The target is a bacterial protein containing a polymerase nucleotidyl transferase domain. The site we are looking at is formed mostly by two helical stretches and the loops nearby, and the binder is a nanobody.

Here is the target: MVTVSDEILEKLKRFLGMVSASGLHVERAILFGSYAKGSGGTWSDIDIALVSKDFTGIGFYDRKRVNPFLIKVDSRIEPHPFRSEDFTEENPFVKEILKQGIEITRDI

And here is the starting nanobody: QVQLQESGGGLVQPGGSLRLSCAASGRSLSDYYVSWFRQAPGKEREFVAVADLSYDETFYADSVQGRFTVSRDDAKNTVYLQMNSLKPEDTAVYYCAILSLEDWSSGKFYWGQGTQVTVSA

The predicted pose of the binder on its target:
Amino acid sequence: MVTVSDEILEKLKRFLGMVSASGLHVERAILFGSYAKGSGGTWSDIDIALVSKDFTGIGFYDRKRVNPFLIKVDSRIEPHPFRSEDFTEENPFVKEILKQGIEITRDI
Amino acid sequence: QVQLQESGGGLVQPGGSLRLSCAASGRSLSDYYVSWFRQAPGKEREFVAVADLSYDETFYADSVQGRFTVSRDDAKNTVYLQMNSLKPEDTAVYYCAILSLEDWSSGKFYWGQGTQVTVSA
């Protein structure tokens, strides 16, 4: 697989646009996991890292802020929110996301 | 360059209704996400509603869900916020704002001037 499918990319752009338009400034959005590697199927989660200074750093509240927009677009989208200051390679999970992921907000 | 003009604010009793208008010139609103925000005195601005006019989809903040409705008139390049069952806590300056569909990641909103809504007994 060379690229993310047009369908998945369109869905991610719609989700990111609606979240952004609701007032949460998404600084970076990075697709990772099975869909970024081209191994994603109909049943796979669409894992996306979201980076924003507007996140609280408390996962329950941060996911609650974005989850309603997911339902309108595609319920397979799994959000992984990060505050800007927490999105560093010192976090092994962030390091893996940066290594394998496809950045949406910058590449398209 | 797009220009936004809100109107329709005013004084209303609890349980009443108002319809706000956001008229745009310069560009078609169908090229934008159209959002409503509000700001009460001494509080931070909060999200009220957003519309993606190209997909005819809307999303509402929990506090207004079921009471507020976004609609549009494409011929007038205008978006409306119908506010029903108004409560004192809805008192605020209401702002219309737009964000480009193609450049949403910039975070560059274009803002209207705001219109005051006051709900009091």

Every structure here is computed, and so is every judgment that a mutation strengthens, weakens or preserves binding; nothing is measured. Residues are numbered sequentially along each chain, without an antibody scheme. Each candidate is compared with its parent sequence, the best design so far.

We begin with tyrosine 33 to phenylalanine in CDR1 and phenylalanine 59 to valine in CDR2. Tyr33 rests against the target's Gly17, Met18 and Ala21, and Phe59 against its Pro68, Phe69 and Lys72. The candidate outperforms the start in silico and becomes the parent sequence. Both new residues keep those neighbors, and binder residues Phe47 and Val50 now reach the target's Phe69. Trimming these side chains may let the surfaces settle closer.

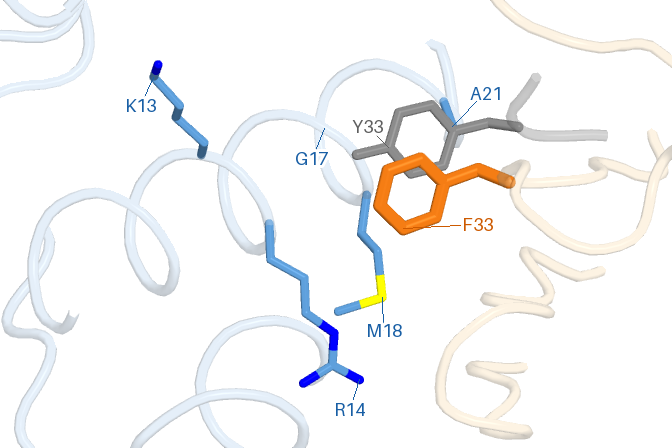
Tyrosine 33 to phenylalanine, with the old side chain gray, the new one orange, and target residues including Gly17, Met18 and Ala21 blue. Dashes in these pictures mark polar contacts in a single prediction; only those that persist from model to model count as bonds in the text.

Next come valine 59 to glutamate and, in CDR3, leucine 99 to glutamate, aspartate 103 to alanine and serine 105 to asparagine. On the target, Val59 covers the Phe69 patch, Leu99 meets Ser20, Asp103 grazes Arg106, and Ser105 makes a backbone hydrogen bond with His25. This candidate underperforms severely in silico. No reliable pose emerges, though burying new negative charges is a plausible cost.

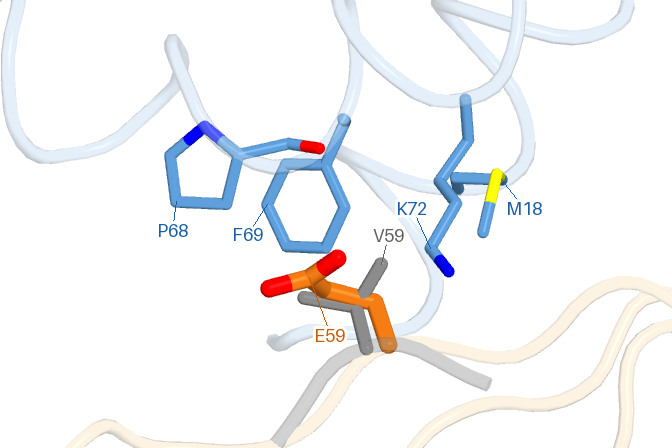
Valine 59 to glutamate, beside target Met18, Pro68, Phe69 and Lys72.

Now take serine 35 to threonine with leucine 99 to lysine. Ser35 hydrogen-bonds to the backbone of target Ala21, while Leu99 lies against target Ser20. In silico the pair outperforms the parent sequence, and both are carried forward. Thr35 keeps the bond, both new side chains press against Ala21, and the binder's Trp104 gains a backbone hydrogen bond with Ser20. Threonine's extra methyl and lysine's long stem probably fill space around Ala21.

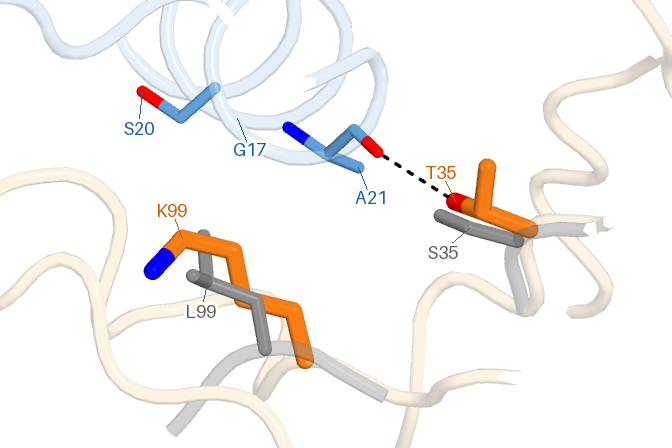
Leucine 99 to lysine and serine 35 to threonine, near target Gly17, Ser20 and Ala21.

The following candidate combines tyrosine 55 to glycine, glutamate 57 to glycine, valine 59 to isoleucine and phenylalanine 109 to arginine. Tyr55 hydrogen-bonds to target Glu10 and leans on target Arg14, which forms a salt bridge with Glu57. Val59 sits on the Phe69 patch, and Phe109 touches target Ala21. It underperforms by a wide margin in silico. Ile59 stays on the patch and Arg109 bonds to the target backbone, but the glycines give up Glu10 and Arg14, a loss that likely outweighs those new bonds.

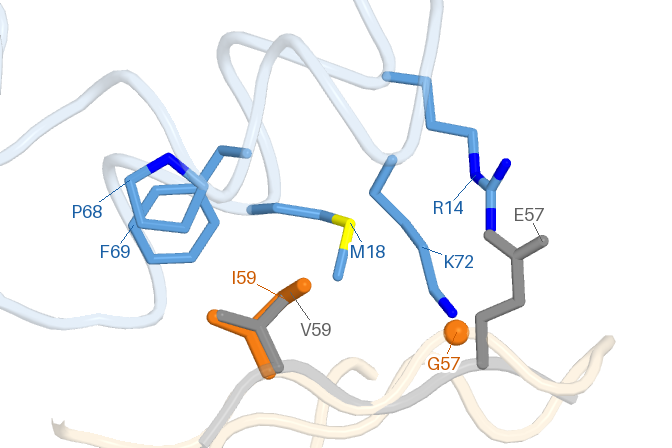
Valine 59 to isoleucine and glutamate 57 to glycine, with target Arg14, Met18, Phe69 and Lys72.

Consider threonine 35 to isoleucine, valine 59 to serine, lysine 99 to arginine and phenylalanine 109 to methionine. Val59 occupies its patch, and the other original residues gather around target Ala21. The result heavily underperforms in silico, and the nanobody cannot be placed with confidence. Isoleucine lacks threonine's hydroxyl and serine offers little nonpolar surface, so either could contribute.

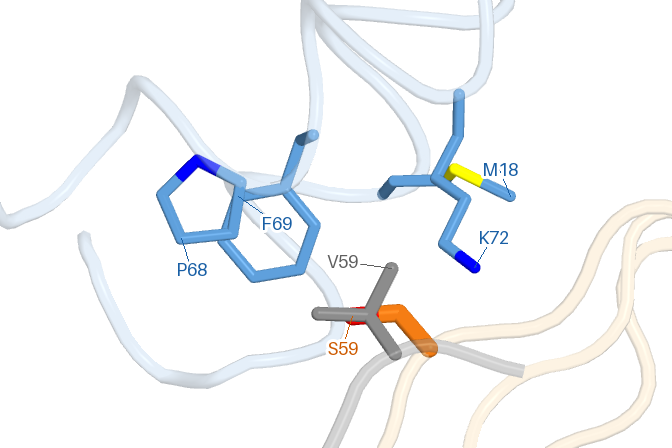
Valine 59 to serine, facing target Met18, Pro68, Phe69 and Lys72.

Then we have leucine 101 to asparagine and lysine 108 to isoleucine, at CDR3 positions with no persistent target contact. The candidate roughly matches the parent sequence in silico, so the parent stays. Asn101 only brushes target Lys13 and Gly17, and the new isoleucine finds no regular partner, which fits peripheral positions.

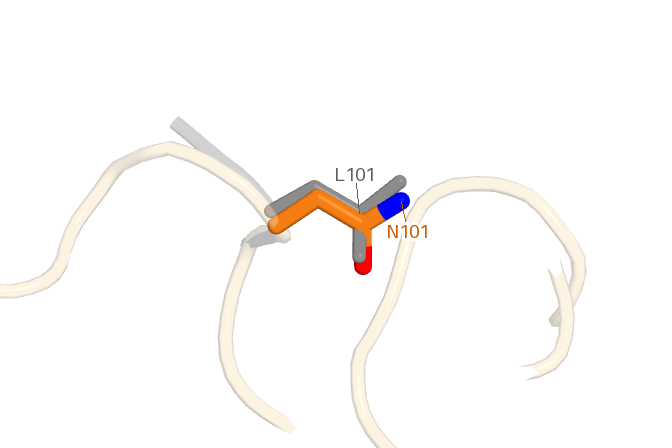
Leucine 101 to asparagine, with no target residue close enough to draw.

Now try phenylalanine 33 to leucine, serine 54 to arginine, valine 59 to phenylalanine and lysine 99 to glycine. Phe33 covers target Gly17, Met18 and Ala21, Ser54 has no steady partner, Val59 holds its patch, and Lys99 lies along target Ser20 and Ala21. In silico, this set greatly underperforms. Without a trustworthy pose we can only guess, but shrinking positions 33 and 99 may strip away packing around Ala21.

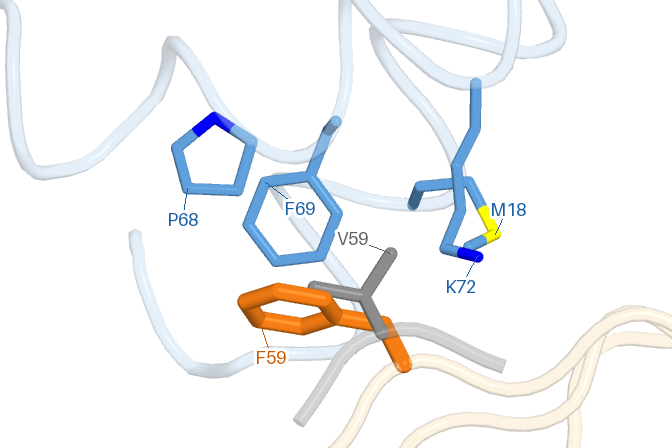
Valine 59 to phenylalanine, alongside target Met18, Pro68, Phe69 and Lys72.

Leucine 101 to asparagine and lysine 108 to isoleucine return, joined by serine 54 to alanine and phenylalanine 109 to alanine. Of the original residues, only Phe109 consistently touches the target, at Ala21. This combination outperforms in silico, and all four mutations enter the parent sequence. The new residues hardly meet the target, but the binder's Asp103 now engages target Arg106, and its Trp104 reaches target Lys13. Since the returning pair was neutral alone, one or both alanines probably matter, perhaps because removing the ring lets CDR3 resettle.

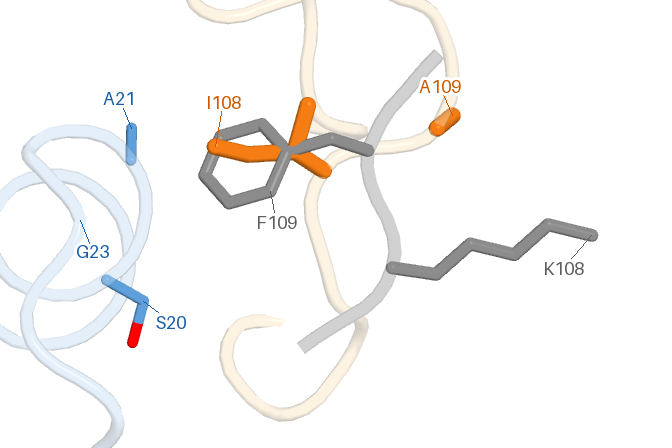
Phenylalanine 109 to alanine and lysine 108 to isoleucine, near target Ser20, Ala21 and Gly23.

Our next candidate carries threonine 35 to serine and valine 59 to phenylalanine. Thr35 both bonds to and nestles against target Ala21, while Val59 contacts target Pro68, Phe69 and Lys72. It underperforms sharply in silico. Ser35 retains only the bond. Phe59 adds target Met18, yet the binder's Val50 loses Met18 and Ser22, and its Phe47 loses target Arg65. The larger ring may prop the surfaces apart.

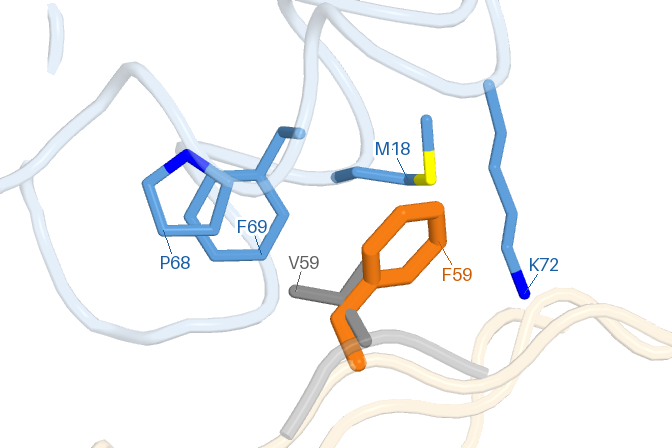
Valine 59 to phenylalanine, among target Met18, Pro68, Phe69 and Lys72.

What about threonine 35 to valine with aspartate 52 to lysine? Thr35 has its bond to target Ala21, and in this parent Asp52 forms a salt bridge with target Arg14. The pair underperforms badly in silico and yields no dependable pose. Valine cannot make that hydrogen bond, and lysine would bring positive charge toward Arg14, so both are suspects.

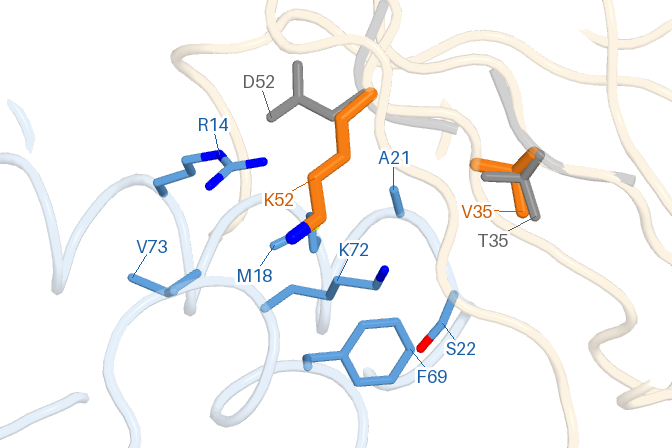
Aspartate 52 to lysine and threonine 35 to valine, laid onto the parent's pose near target Arg14, Met18 and Ala21.

We turn to phenylalanine 33 to tryptophan and valine 59 to methionine. Phe33 lies over target Gly17, Met18 and Ala21, and Val59 over the Phe69 patch. In silico the candidate underperforms by a long way. Met59 keeps the patch, but Trp33 loses Met18, and the binder's Val50 loses Met18 and Ala21. Extra bulk seems to disturb a close fit.

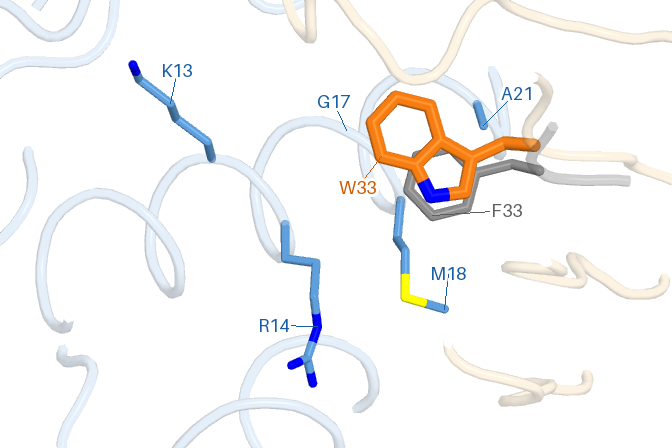
Phenylalanine 33 to tryptophan, with target Arg14, Gly17, Met18 and Ala21.

In CDR3 come aspartate 103 to proline and tryptophan 104 to valine. Asp103 touches target Arg106, while Trp104 spreads across target Lys13, Leu16, Val26 and Ala29 and shares a backbone hydrogen bond with Ser20. This candidate strongly underperforms in silico. Both replacements merely skim the target. Valine is probably too small to cover tryptophan's surface, and proline may constrain the loop.

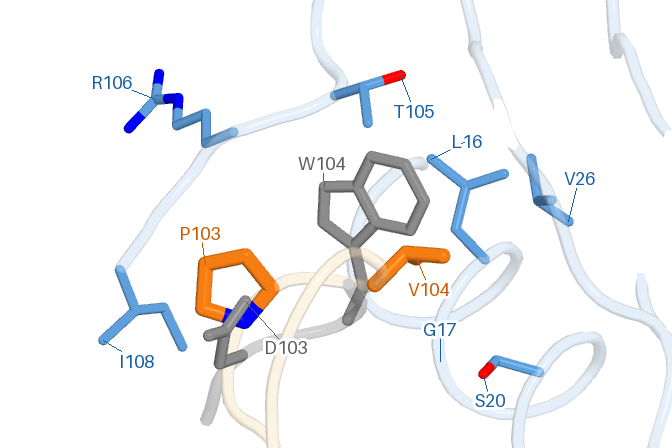
Tryptophan 104 to valine and aspartate 103 to proline, near target Leu16, Ser20, Val26 and Arg106.

Another candidate pairs valine 59 to phenylalanine with isoleucine 108 to leucine. Val59 sits on its usual patch, and the binder's Ile108 just grazes target Ala21. The two underperform by a large margin in silico. Leu108 meets Ala21 more fully, but position 59 trades target Pro68 for Met18, the binder's Val50 loses Met18, and Trp104 loses its backbone bond. Crowding by the ring is again a plausible cause.

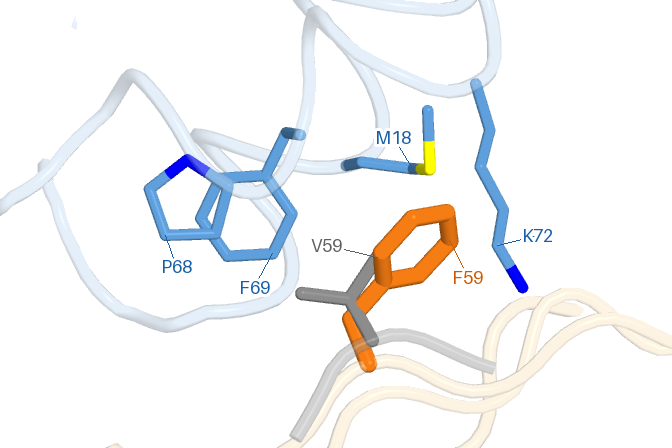
Valine 59 to phenylalanine, shown with target Met18, Pro68, Phe69 and Lys72.

Now look at tyrosine 55 to glutamate with tryptophan 104 to valine. Tyr55 engages target Glu10 and Arg14, and Trp104 covers the surface around target Leu16. In silico, this underperforms the parent sequence. Glu55 still touches Arg14 but loses the bond to Glu10, whose charge may repel it. Val104 reaches target Lys13, Leu16 and Thr105 but misses Val26 and Ala29, again suggesting that size matters.

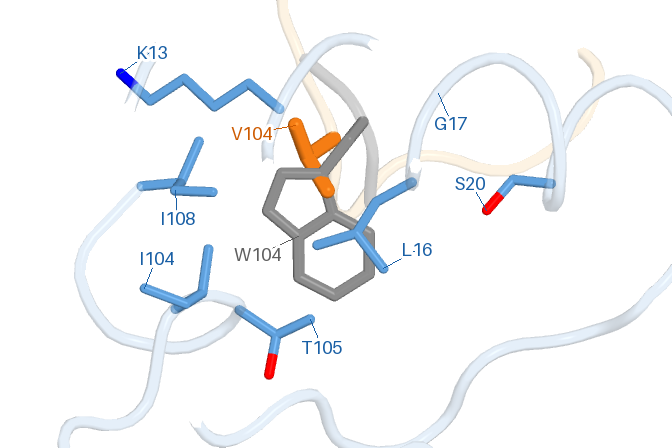
Tryptophan 104 to valine, beside target Lys13, Leu16, Ser20 and Thr105.

Here threonine 35 to serine accompanies valine 59 to glutamate. The original residues hold target Ala21 and the Phe69 patch, respectively. The candidate underperforms steeply in silico. Ser35 keeps its hydrogen bond but loses the packing, Glu59 touches target Lys72 without forming a salt bridge, and the binder's Asp52 loses its bridge to Arg14. A carboxylate probably suits this largely nonpolar patch poorly, even with a lysine nearby.

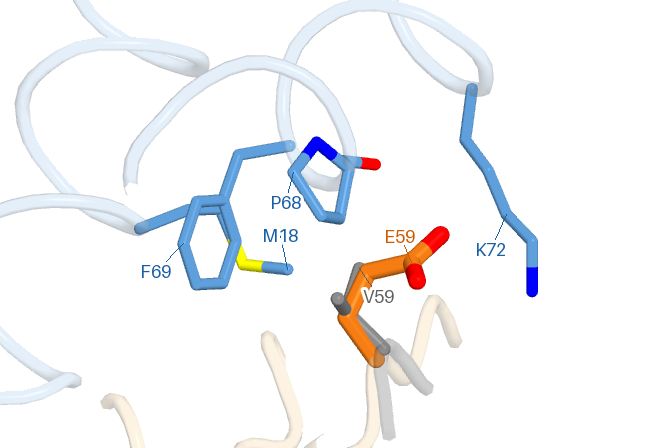
Valine 59 to glutamate, next to target Met18, Pro68, Phe69 and Lys72.

Take tyrosine 55 to isoleucine with lysine 99 to leucine. Tyr55 contacts target Glu10 and Arg14, and Lys99 runs along target Ser20 and Ala21. The pair underperforms in silico. Leu99 keeps the same neighbors, while Ile55 retains only Arg14 and the binder's Trp104 slips off target Lys13. The missing hydrogen bond to Glu10 is a likely contributor.

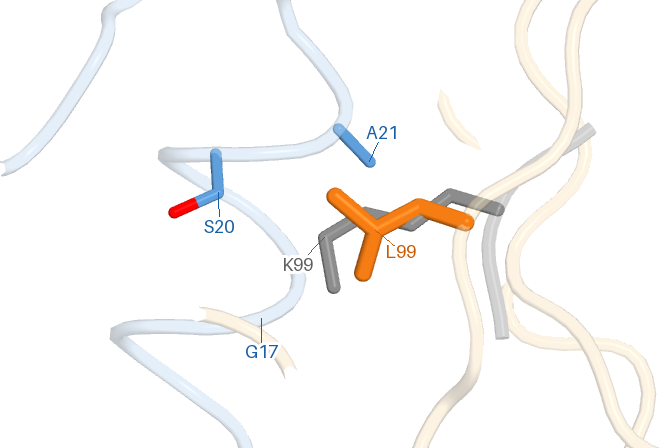
Lysine 99 to leucine, by target Gly17, Ser20 and Ala21.

The best design overall therefore carries Phe33, Thr35, Ala54, Val59, Lys99, Asn101, Ile108 and Ala109. It far outperforms the starting nanobody in silico, and its interface is predicted with confidence.

Its sequence is: QVQLQESGGGLVQPGGSLRLSCAASGRSLSDYFVTWFRQAPGKEREFVAVADLAYDETVYADSVQGRFTVSRDDAKNTVYLQMNSLKPEDTAVYYCAIKSNEDWSSGIAYWGQGTQVTVSA

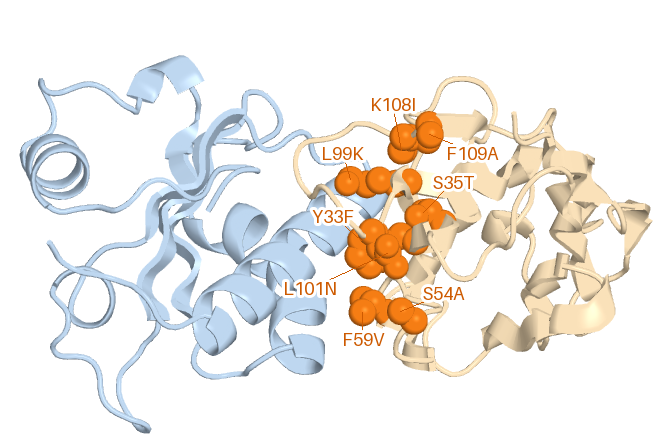
The whole final complex, with the target pale blue, the binder pale orange, and side chains that differ from the start as orange spheres.

So what does this target want? The mutations came in groups, so each preference is an inference. Around the target's Met18 and Ala21, the predictions favor phenylalanine at binder position 33 and threonine at 35, which offers both a hydroxyl and a methyl, with lysine at 99 alongside. On the target's Phe69 patch they favor a compact valine at 59. The binder's Phe37, Phe47 and Val50, never varied, complete this nonpolar face.

Toward the target's Glu10 and Arg14, they favor a hydrogen-bonding tyrosine at 55 and acidic residues at 52 and 57. In CDR3 they favor a broad tryptophan at 104, with Asp103 beside it meeting target Arg106, while 109 can be small. They disfavor extra bulk at 33 or 59, a polar or charged residue at 59, losing the hydroxyl at 35, positive charge facing Arg14, and shrinking the tryptophan at 104.